The surface this binder covers is formed by two helices and an adjoining loop, where leucines, an isoleucine and a tyrosine lie among charged side chains. It belongs to a Bacteroides protein containing a bacterial bifunctional deaminase-reductase C-terminal domain.

Target sequence: MKIQIAAILSADGYLWEKAGGAPSAFHSGKYGTERLEEYTLPLSPYSSLIELLDERRQGRDVSYLAEATPETMELIRGLLLYRLADEIILYVLPHKQEKGICFAEPTALFGWELAEERPLKDGIRRKTYRRKG

Starting binder, a 90-residue minibinder: GREELLRRIRDLAENAEDNADFPRGLADLLFAVLDSGDPELIEAFQEAVREGIARLRRKGKSEESRMYIRLLREALDFVAKRAREMAARQ

Structure prediction before any mutation:
């Protein structure tokens, strides 16, 4: 079982507001996200953390994606508190937004490290963080 | 064993927010109680969760208390689901 958190951020670290106002950008591939869409089932703001812990305990062969939006941020906090999240993937856009919901740098959390940083097209950078243990 | 689970259940009712590993500790206890198959432990767990919710509500509302209450309510819902599944097999 694998759980990934993905976010589209402005250059100044805010959740990109246009990502939450349209069909999921991760499904459209707009930001180079096609591979995540292919292998994952979406988590909703109302997904049960206890059910996810039970599925992990059972060793189910399933992959989930939590897209960071204003509506899913409470779920994402729970995924981090329960140590359910395996990876955090940030798509950093080259544009400042100067307002909104700030997404904290994952290395500020205990046990997270930057595993990969890669430039994508159109000035977008993808940063992949993995939990060390 | 059974006595250790009862101790952890009583601790849940009295000290939920004081547990540094509360979210994982709650889940681990829930699964251990369900795996025991002991109806008395299951009922004691449910009573302890309800008491924990009531105590957190008396302490007032904060973002942290709201998250803990959500987790406790999810635990109750999960136990109720498993009880229905067990009854359906009998």
């Amino acid at each position: 079982m694998k759980i990934q958190i993905a976010a589209i951020l402005s250059a100044d670290g805010y959740l990109w507001e246009k990502a939450g106002g349209a069909p999921s950008a991760f499904h459209s591939g707009k930001y180079g996200t096609e591979r995540l869409e292919e292998y994952t089932l979406p988590l909703s703001p109302y997904s049960s953390l206890i059910e996810l812990l039970d599925e992990r305990r059972q060793g189910r062969d399933v992959s989930y994606l939590a897209e960071a939006t204003p509506e899913t941020m409470e779920l994402i906090r729970g995924l981090l508190l329960y140590r359910l999240a395996d990876e955090i993937i940030l798509y950093v856009l080259p544009h400042k937004q100067e307002k909104g919901i700030c997404f904290a740098e994952p290395t500020a959390l205990f046990g997270w490290e930057l595993a990969e940083e890669r430039p994508l097209k159109d000035g977008i950078r993808r940063k992949t963080y993995r939990r060390k243990g | 064993g059974r006595e250790e689970l009862l101790r952890r259940i009583r601790d849940l009712a009295e000290n939920a927010e004081d547990n540094a590993d509360f979210p994982r500790g709650l889940a681990d206890l829930l699964f251990a109680v369900l795996d025991s198959g002991d109806p008395e432990l299951i009922e004691a767990f449910q009573e302890a969760v309800r008491e924990g919710i009531a105590r957190l509500r008396r302490k007032g509302k904060s973002e942290e208390s709201r998250m803990y209450i959500r987790l406790l309510r999810e635990a109750l819902d999960f136990v109720a689901k498993r009880a229905r599944e067990m009854a359906a097999r009998q």

Nothing here is measured: every structure and every effect on binding is a computer prediction. Each mutant is built on the baseline, the best design so far. Mutations are always in the binder, whose second and fourth helices face the target.

Binder Pro23 rests on target Leu81 and Tyr82, Phe78 on target Ile50, Glu51 and Asp54, and Lys81 pairs with target Glu51. If Pro23 went to Lys, Phe78 to Leu and Lys81 to Leu, would binding suffer? Yes, badly, the prediction says. No reliable complex emerges. A ring and a salt bridge vanish together, so blame cannot be divided.

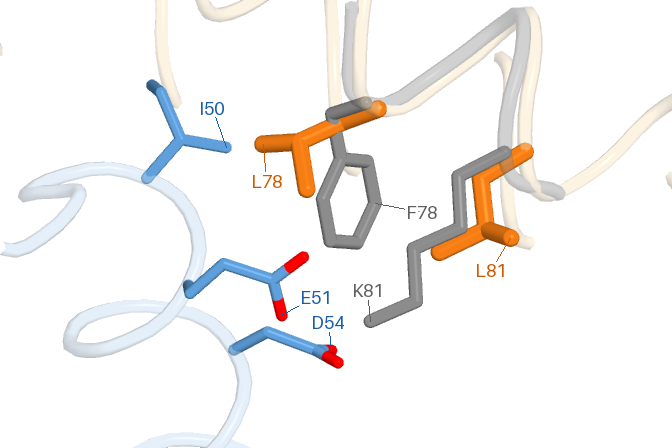
Phe78 to Leu and Lys81 to Leu, overlaid on the baseline pose near target Ile50, Glu51 and Asp54, with old side chains gray, new ones orange and target residues blue. These views use one predicted model apiece and draw its polar contacts as dashes; a bond that most other predictions lack is treated as absent in the text.

Binder Glu74 hydrogen-bonds to the backbone of target Leu49 and Ile50, while Arg82 sits near the like-charged target Arg57. Could you tell me whether Glu74 to Arg with Arg82 to Val improves affinity? No, predicted affinity plummets. The binder's placement becomes uncertain, perhaps because arginine cannot accept hydrogen bonds from backbone NH groups.

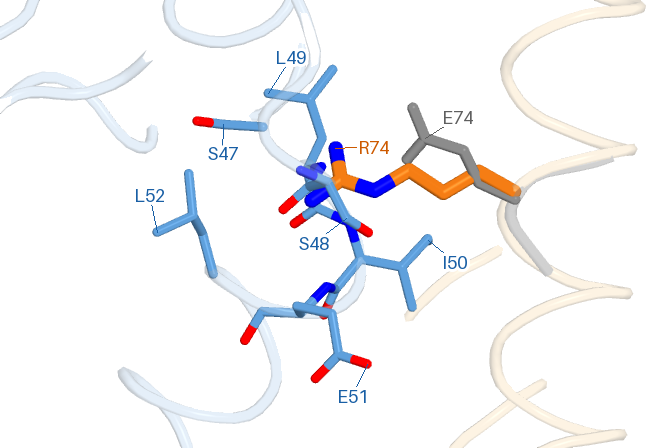
Glu74 to Arg, overlaid on the baseline pose beside target Ser48, Leu49 and Ile50.

Binder Leu26 grazes target Tyr82, and Phe31 lies against target Leu53, Asp54 and Arg57. Is Leu26 to Phe with Phe31 to Gln a gain or a loss? Seemingly a heavy loss, as modelled. No convincing pose remains, and either mutation could be responsible.

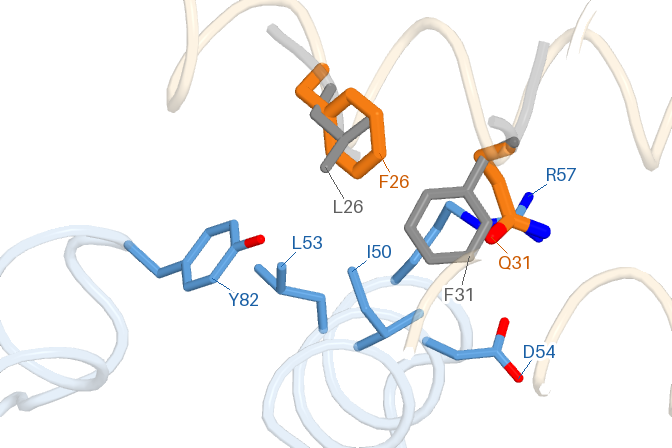
Phe31 to Gln and Leu26 to Phe, overlaid on the baseline pose near target Leu53, Arg57 and Tyr82.

Binder Tyr68, on the fourth helix, has no lasting contact with the target. If Tyr68 went to Lys, would binding suffer? No, it is predicted to improve, and this mutant becomes the baseline. The lysine makes no steady contact either, so the effect looks indirect. Binder Glu63 gains a salt bridge to target Arg77, and Met67 settles against target Glu74 and Gly78, while Arg70 stops packing on that glutamate.

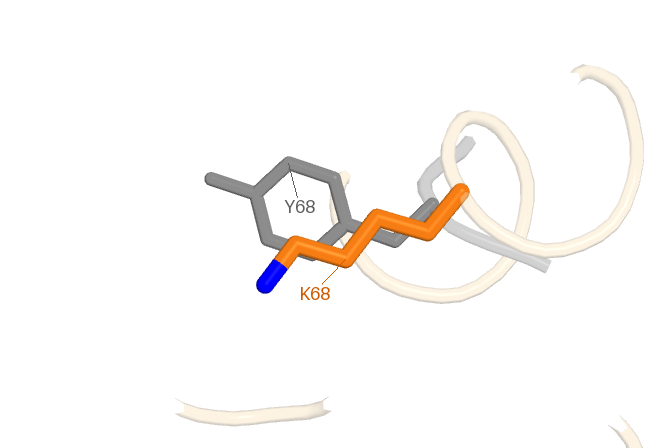
Tyr68 to Lys, with no target residue near enough to draw.

Binder Glu74 now nestles against target Ser48, Leu49 and Ile50, keeping its backbone hydrogen bonds. Does Glu74 to Ile improve affinity? No, computed affinity drops sharply. With this mutation alone, the pose becomes unreliable. The target's backbone probably needs a polar partner here, which a hydrocarbon cannot supply.

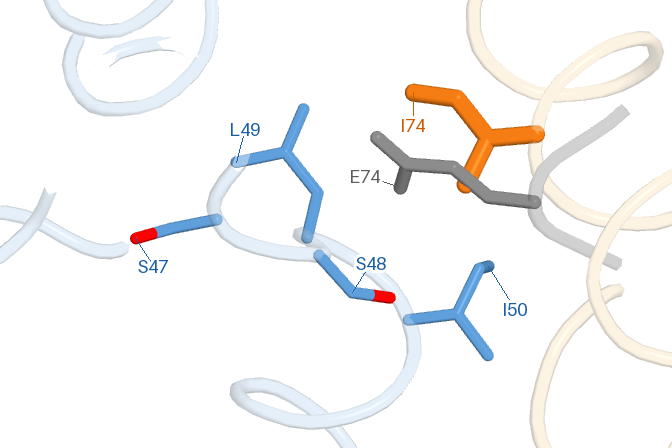
Glu74 to Ile beside target Ser48, Leu49 and Ile50.

Binder Pro23 and Phe31 keep their original contacts, and Met67 covers target Glu74, Arg77 and Gly78. Would you call Pro23 to Ala, Phe31 to Trp and Met67 to Leu a gain or a loss? A predicted gain, and all three are carried forward. Trp31 and Leu67 inherit their predecessors' partners, Ala23 keeps only target Tyr82, and binder Asp35 loses its salt bridge to target Arg57. The fit may be snugger, but no single mutation can claim the credit.

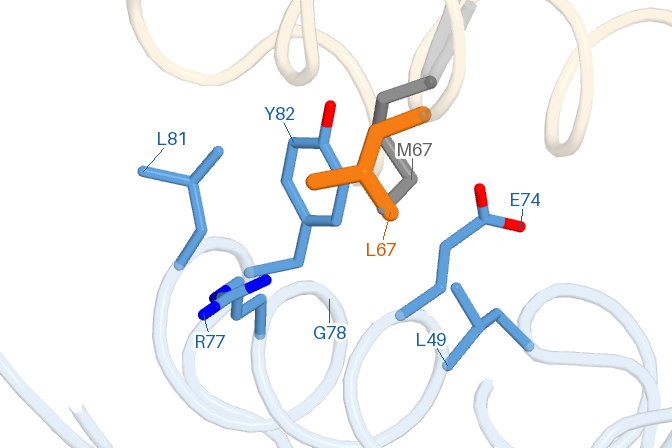
Met67 to Leu among target Glu74, Arg77, Gly78, Leu81 and Tyr82.

Binder Arg66 and Arg70 both form salt bridges with target Glu74. Arg70 also hydrogen-bonds to the backbone of target Pro45 and Ser47 and leans on target Leu75. If Arg66 went to Phe and Arg70 to His, would binding suffer? Yes, severely, by prediction. No dependable pose is found, plausibly because the target's glutamate loses both positive partners.

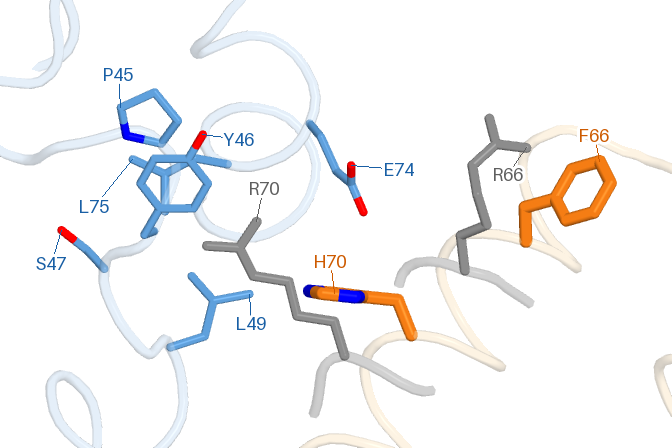
Arg70 to His and Arg66 to Phe near target Pro45, Ser47 and Glu74.

Binder Leu67 covers target Glu74, Arg77 and Gly78, while binder Glu74 holds the target's backbone. Does Leu67 to Thr with Glu74 to Leu improve affinity? No, expected affinity falls steeply. The docking is uncertain. Like isoleucine, Leu74 cannot hydrogen-bond through its side chain, which may be explanation enough.

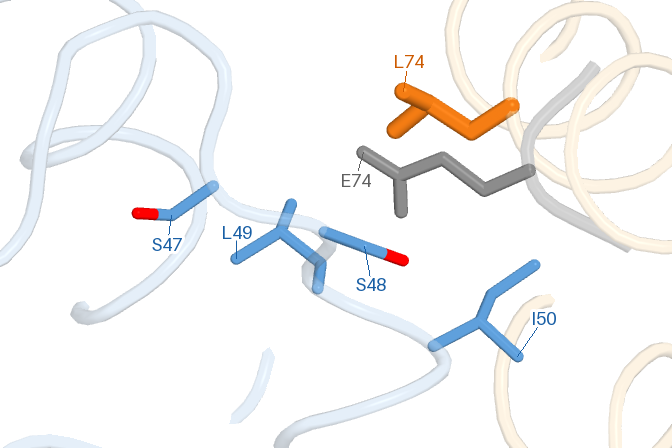
Glu74 to Leu beside target Ser48, Leu49 and Ile50.

Binder Leu67 and Arg70 both touch target Glu74, whereas Arg82 now has no steady partner. Is Leu67 to Ile, Arg70 to Leu and Arg82 to Pro a gain or a loss? Seemingly a large loss in predicted binding. No trustworthy complex forms. Leucine lacks arginine's polar tip, and proline may also disrupt the helix.

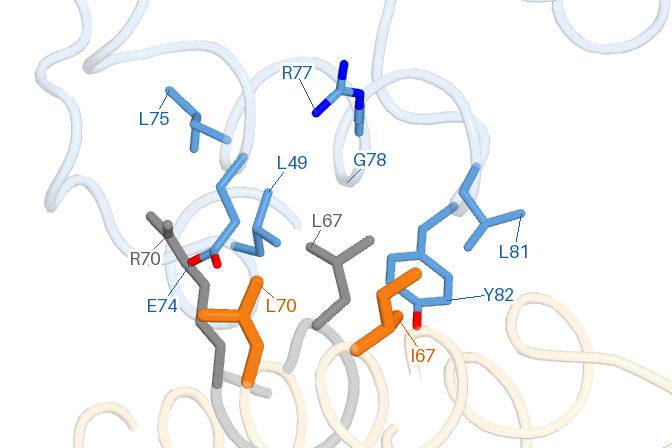
Arg70 to Leu and Leu67 to Ile, overlaid on the baseline pose near target Glu74, Leu75 and Arg77.

Binder Leu71 sits against target Leu49, Ile50 and Tyr82, one turn from Leu67 and its contact with target Gly78. If Leu67 went to Val and Leu71 to Ile, would binding suffer? Yes, it is expected to suffer greatly. The pose is unresolved although both replacements are hydrophobic. Side chains that branch close to the backbone may fit less well, and they are poorer helix formers.

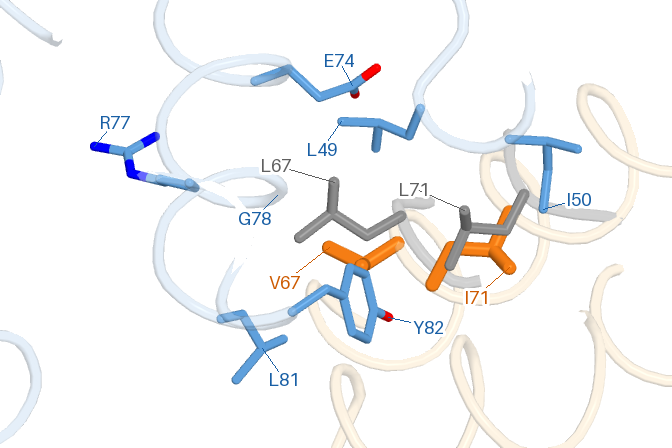
Leu67 to Val and Leu71 to Ile, overlaid on the baseline pose near target Leu49, Ile50, Gly78 and Tyr82.

Binder Lys68 brushes target Tyr82, Arg70 grips the target's loop, and Lys81 pairs with target Glu51. Do Lys68 to Phe, Arg70 to Gln and Lys81 to Leu together improve affinity? No, modelled affinity is far lower. The placement is doubtful. Losing two salt bridges may matter, as may restoring a ring at position 68.

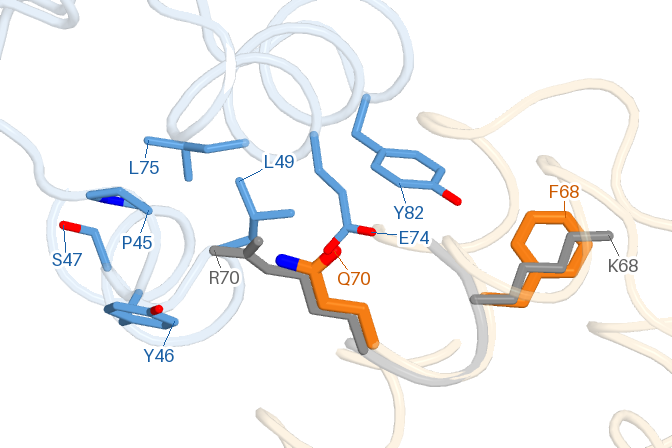
Arg70 to Gln and Lys68 to Phe, overlaid on the baseline pose near target Ser47, Glu74 and Tyr82.

Binder Ala23 touches target Tyr82, and Arg70 links the target's loop and Glu74. Is Ala23 to Met with Arg70 to Gly a gain or a loss? A major predicted loss. The binder still docks, with Met23 on target Tyr82, but Gly70 holds nothing. Contacts shift elsewhere, including a restored bridge from binder Asp35 to target Arg57, apparently without making up for the arginine.

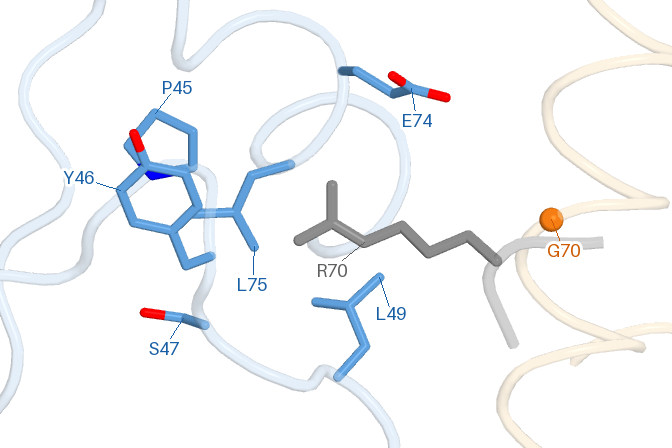
Arg70 to Gly near target Pro45, Ser47, Glu74 and Leu75.

Binder Glu63 pairs with target Arg77, Glu74 bonds to the backbone of target Leu49 and Ile50, and Phe78 covers target Ile50, Glu51 and Asp54. If Glu63 went to Phe, Glu74 to Asp and Phe78 to Leu, would binding suffer? Yes, the computed loss is large. Phe63 packs on target Arg77 without a salt bridge, and Asp74 bonds only to target Leu49. Leu78 scarcely reaches the target, and binder Lys81 loses target Glu51. The missing ring at 78 is a reasonable suspect, though not isolated.

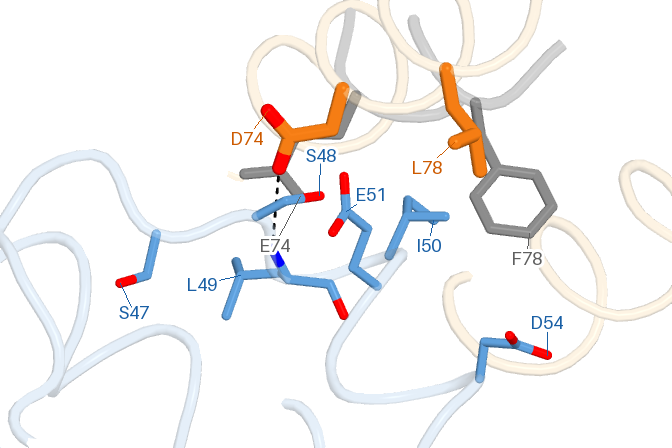
Glu74 to Asp and Phe78 to Leu near target Leu49, Ile50, Glu51 and Asp54.

Binder Arg70 still reaches target Pro45, Ser47, Glu74 and Leu75. Does Arg70 to His, by itself, improve affinity? No, predicted affinity collapses. No credible pose survives. Histidine is shorter and mostly neutral, so arginine's combination of reach, charge and hydrogen-bond donors seems to be what counts.

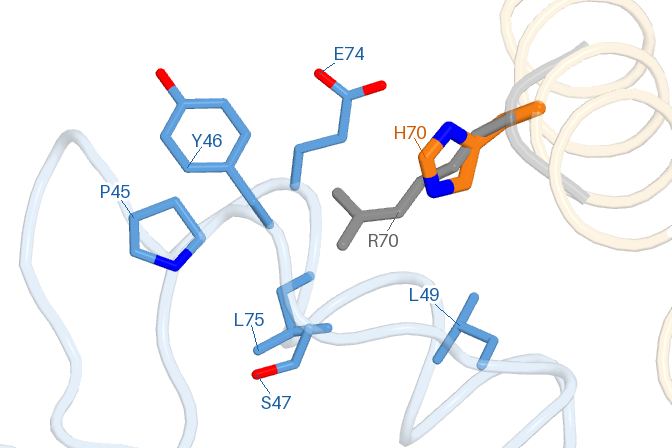
Arg70 to His near target Pro45, Ser47, Glu74 and Leu75.

Binder Leu67 lies over target Gly78, Ala75 skims target Ile50, and Arg82 is unengaged. Is Leu67 to Ala, Ala75 to Asp and Arg82 to Tyr a gain or a loss? Seemingly a severe loss, as computed. The complex is poorly defined. Alanine may leave a gap, and aspartate would put a charge beside a hydrophobic side chain.

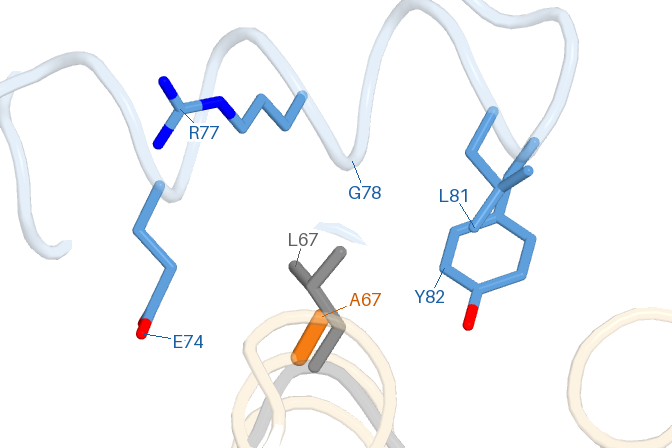
Leu67 to Ala, overlaid on the baseline pose near target Glu74, Arg77 and Gly78.

Binder Glu63 both packs against target Arg77 and pairs with its charge, while Glu74 bonds to the backbone of target Leu49 and Ile50. If Glu63 went to Leu and Glu74 to Asn, would binding suffer? No, it is predicted to improve, and both join the baseline. Leu63 keeps the packing without the salt bridge. Asn74 touches target Ser48 and Ile50 and bonds to the Leu49 backbone. Neither charge is essential, then, though the contacts do not explain the gain. Asp74 made the same contacts, so that mutant's trouble may lie in its charge or its other mutations.

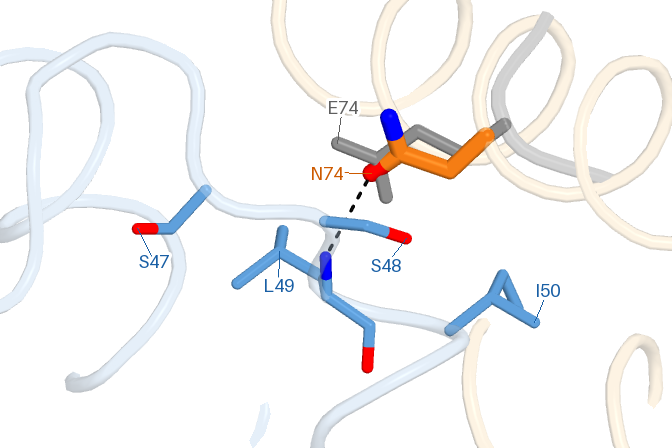
Glu74 to Asn beside target Ser48, Leu49 and Ile50.

Binder Trp31 spreads across target Leu53, Asp54 and Arg57. Does Trp31 to Gln improve affinity? No, predicted affinity is about steady, and the baseline keeps tryptophan. Gln31 packs against and hydrogen-bonds to target Arg57, perhaps offsetting the lost surface. This casts suspicion on Phe26 in the earlier Gln31 mutant, although that baseline was different.

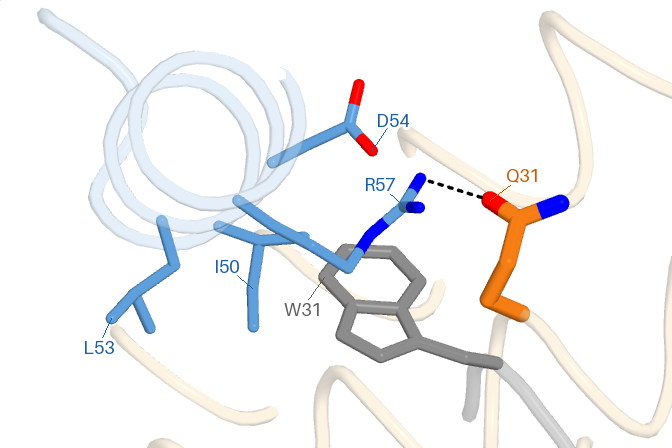
Trp31 to Gln near target Leu53, Asp54 and Arg57.

The best design carries Pro23 to Ala, Phe31 to Trp, Glu63 to Leu, Met67 to Leu, Tyr68 to Lys and Glu74 to Asn. It is predicted to bind far better than the start, with a confidently modelled interface.

Final sequence: GREELLRRIRDLAENAEDNADFARGLADLLWAVLDSGDPELIEAFQEAVREGIARLRRKGKSLESRLKIRLLRNALDFVAKRAREMAARQ

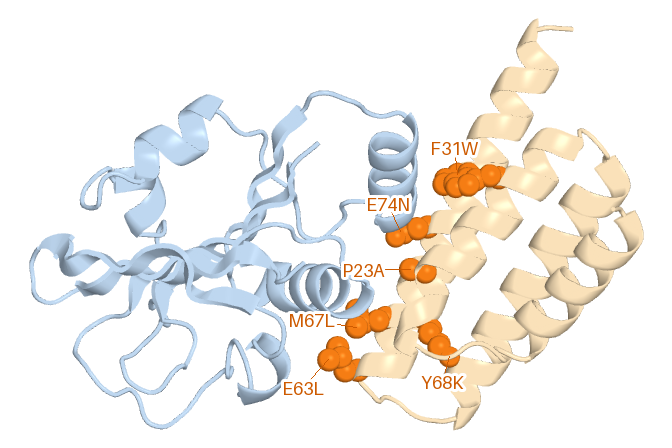
The final complex, with the target pale blue, the binder pale orange and side chains that differ from the start as orange spheres.

Against this target, the predictions favor two polar anchors on the binder's fourth helix: arginine at 70, reaching the target's loop backbone and Glu74, and a hydrogen-bonding side chain at 74, such as asparagine or glutamate, against the target's Leu49 backbone. Around them, they favor leucines at 67 and 71 on the target's hydrophobic patch, Phe78 over target Ile50, and Arg66 and Lys81 opposite target Glu74 and Glu51, though these were only changed in combinations. Lysine is preferred to tyrosine at 68, while positions 31 and 63 tolerate polar or hydrophobic residues. The changes to avoid are replacing Arg70, putting a hydrocarbon at 74 and, less certainly, using smaller or beta-branched side chains at 67, 71 and 78.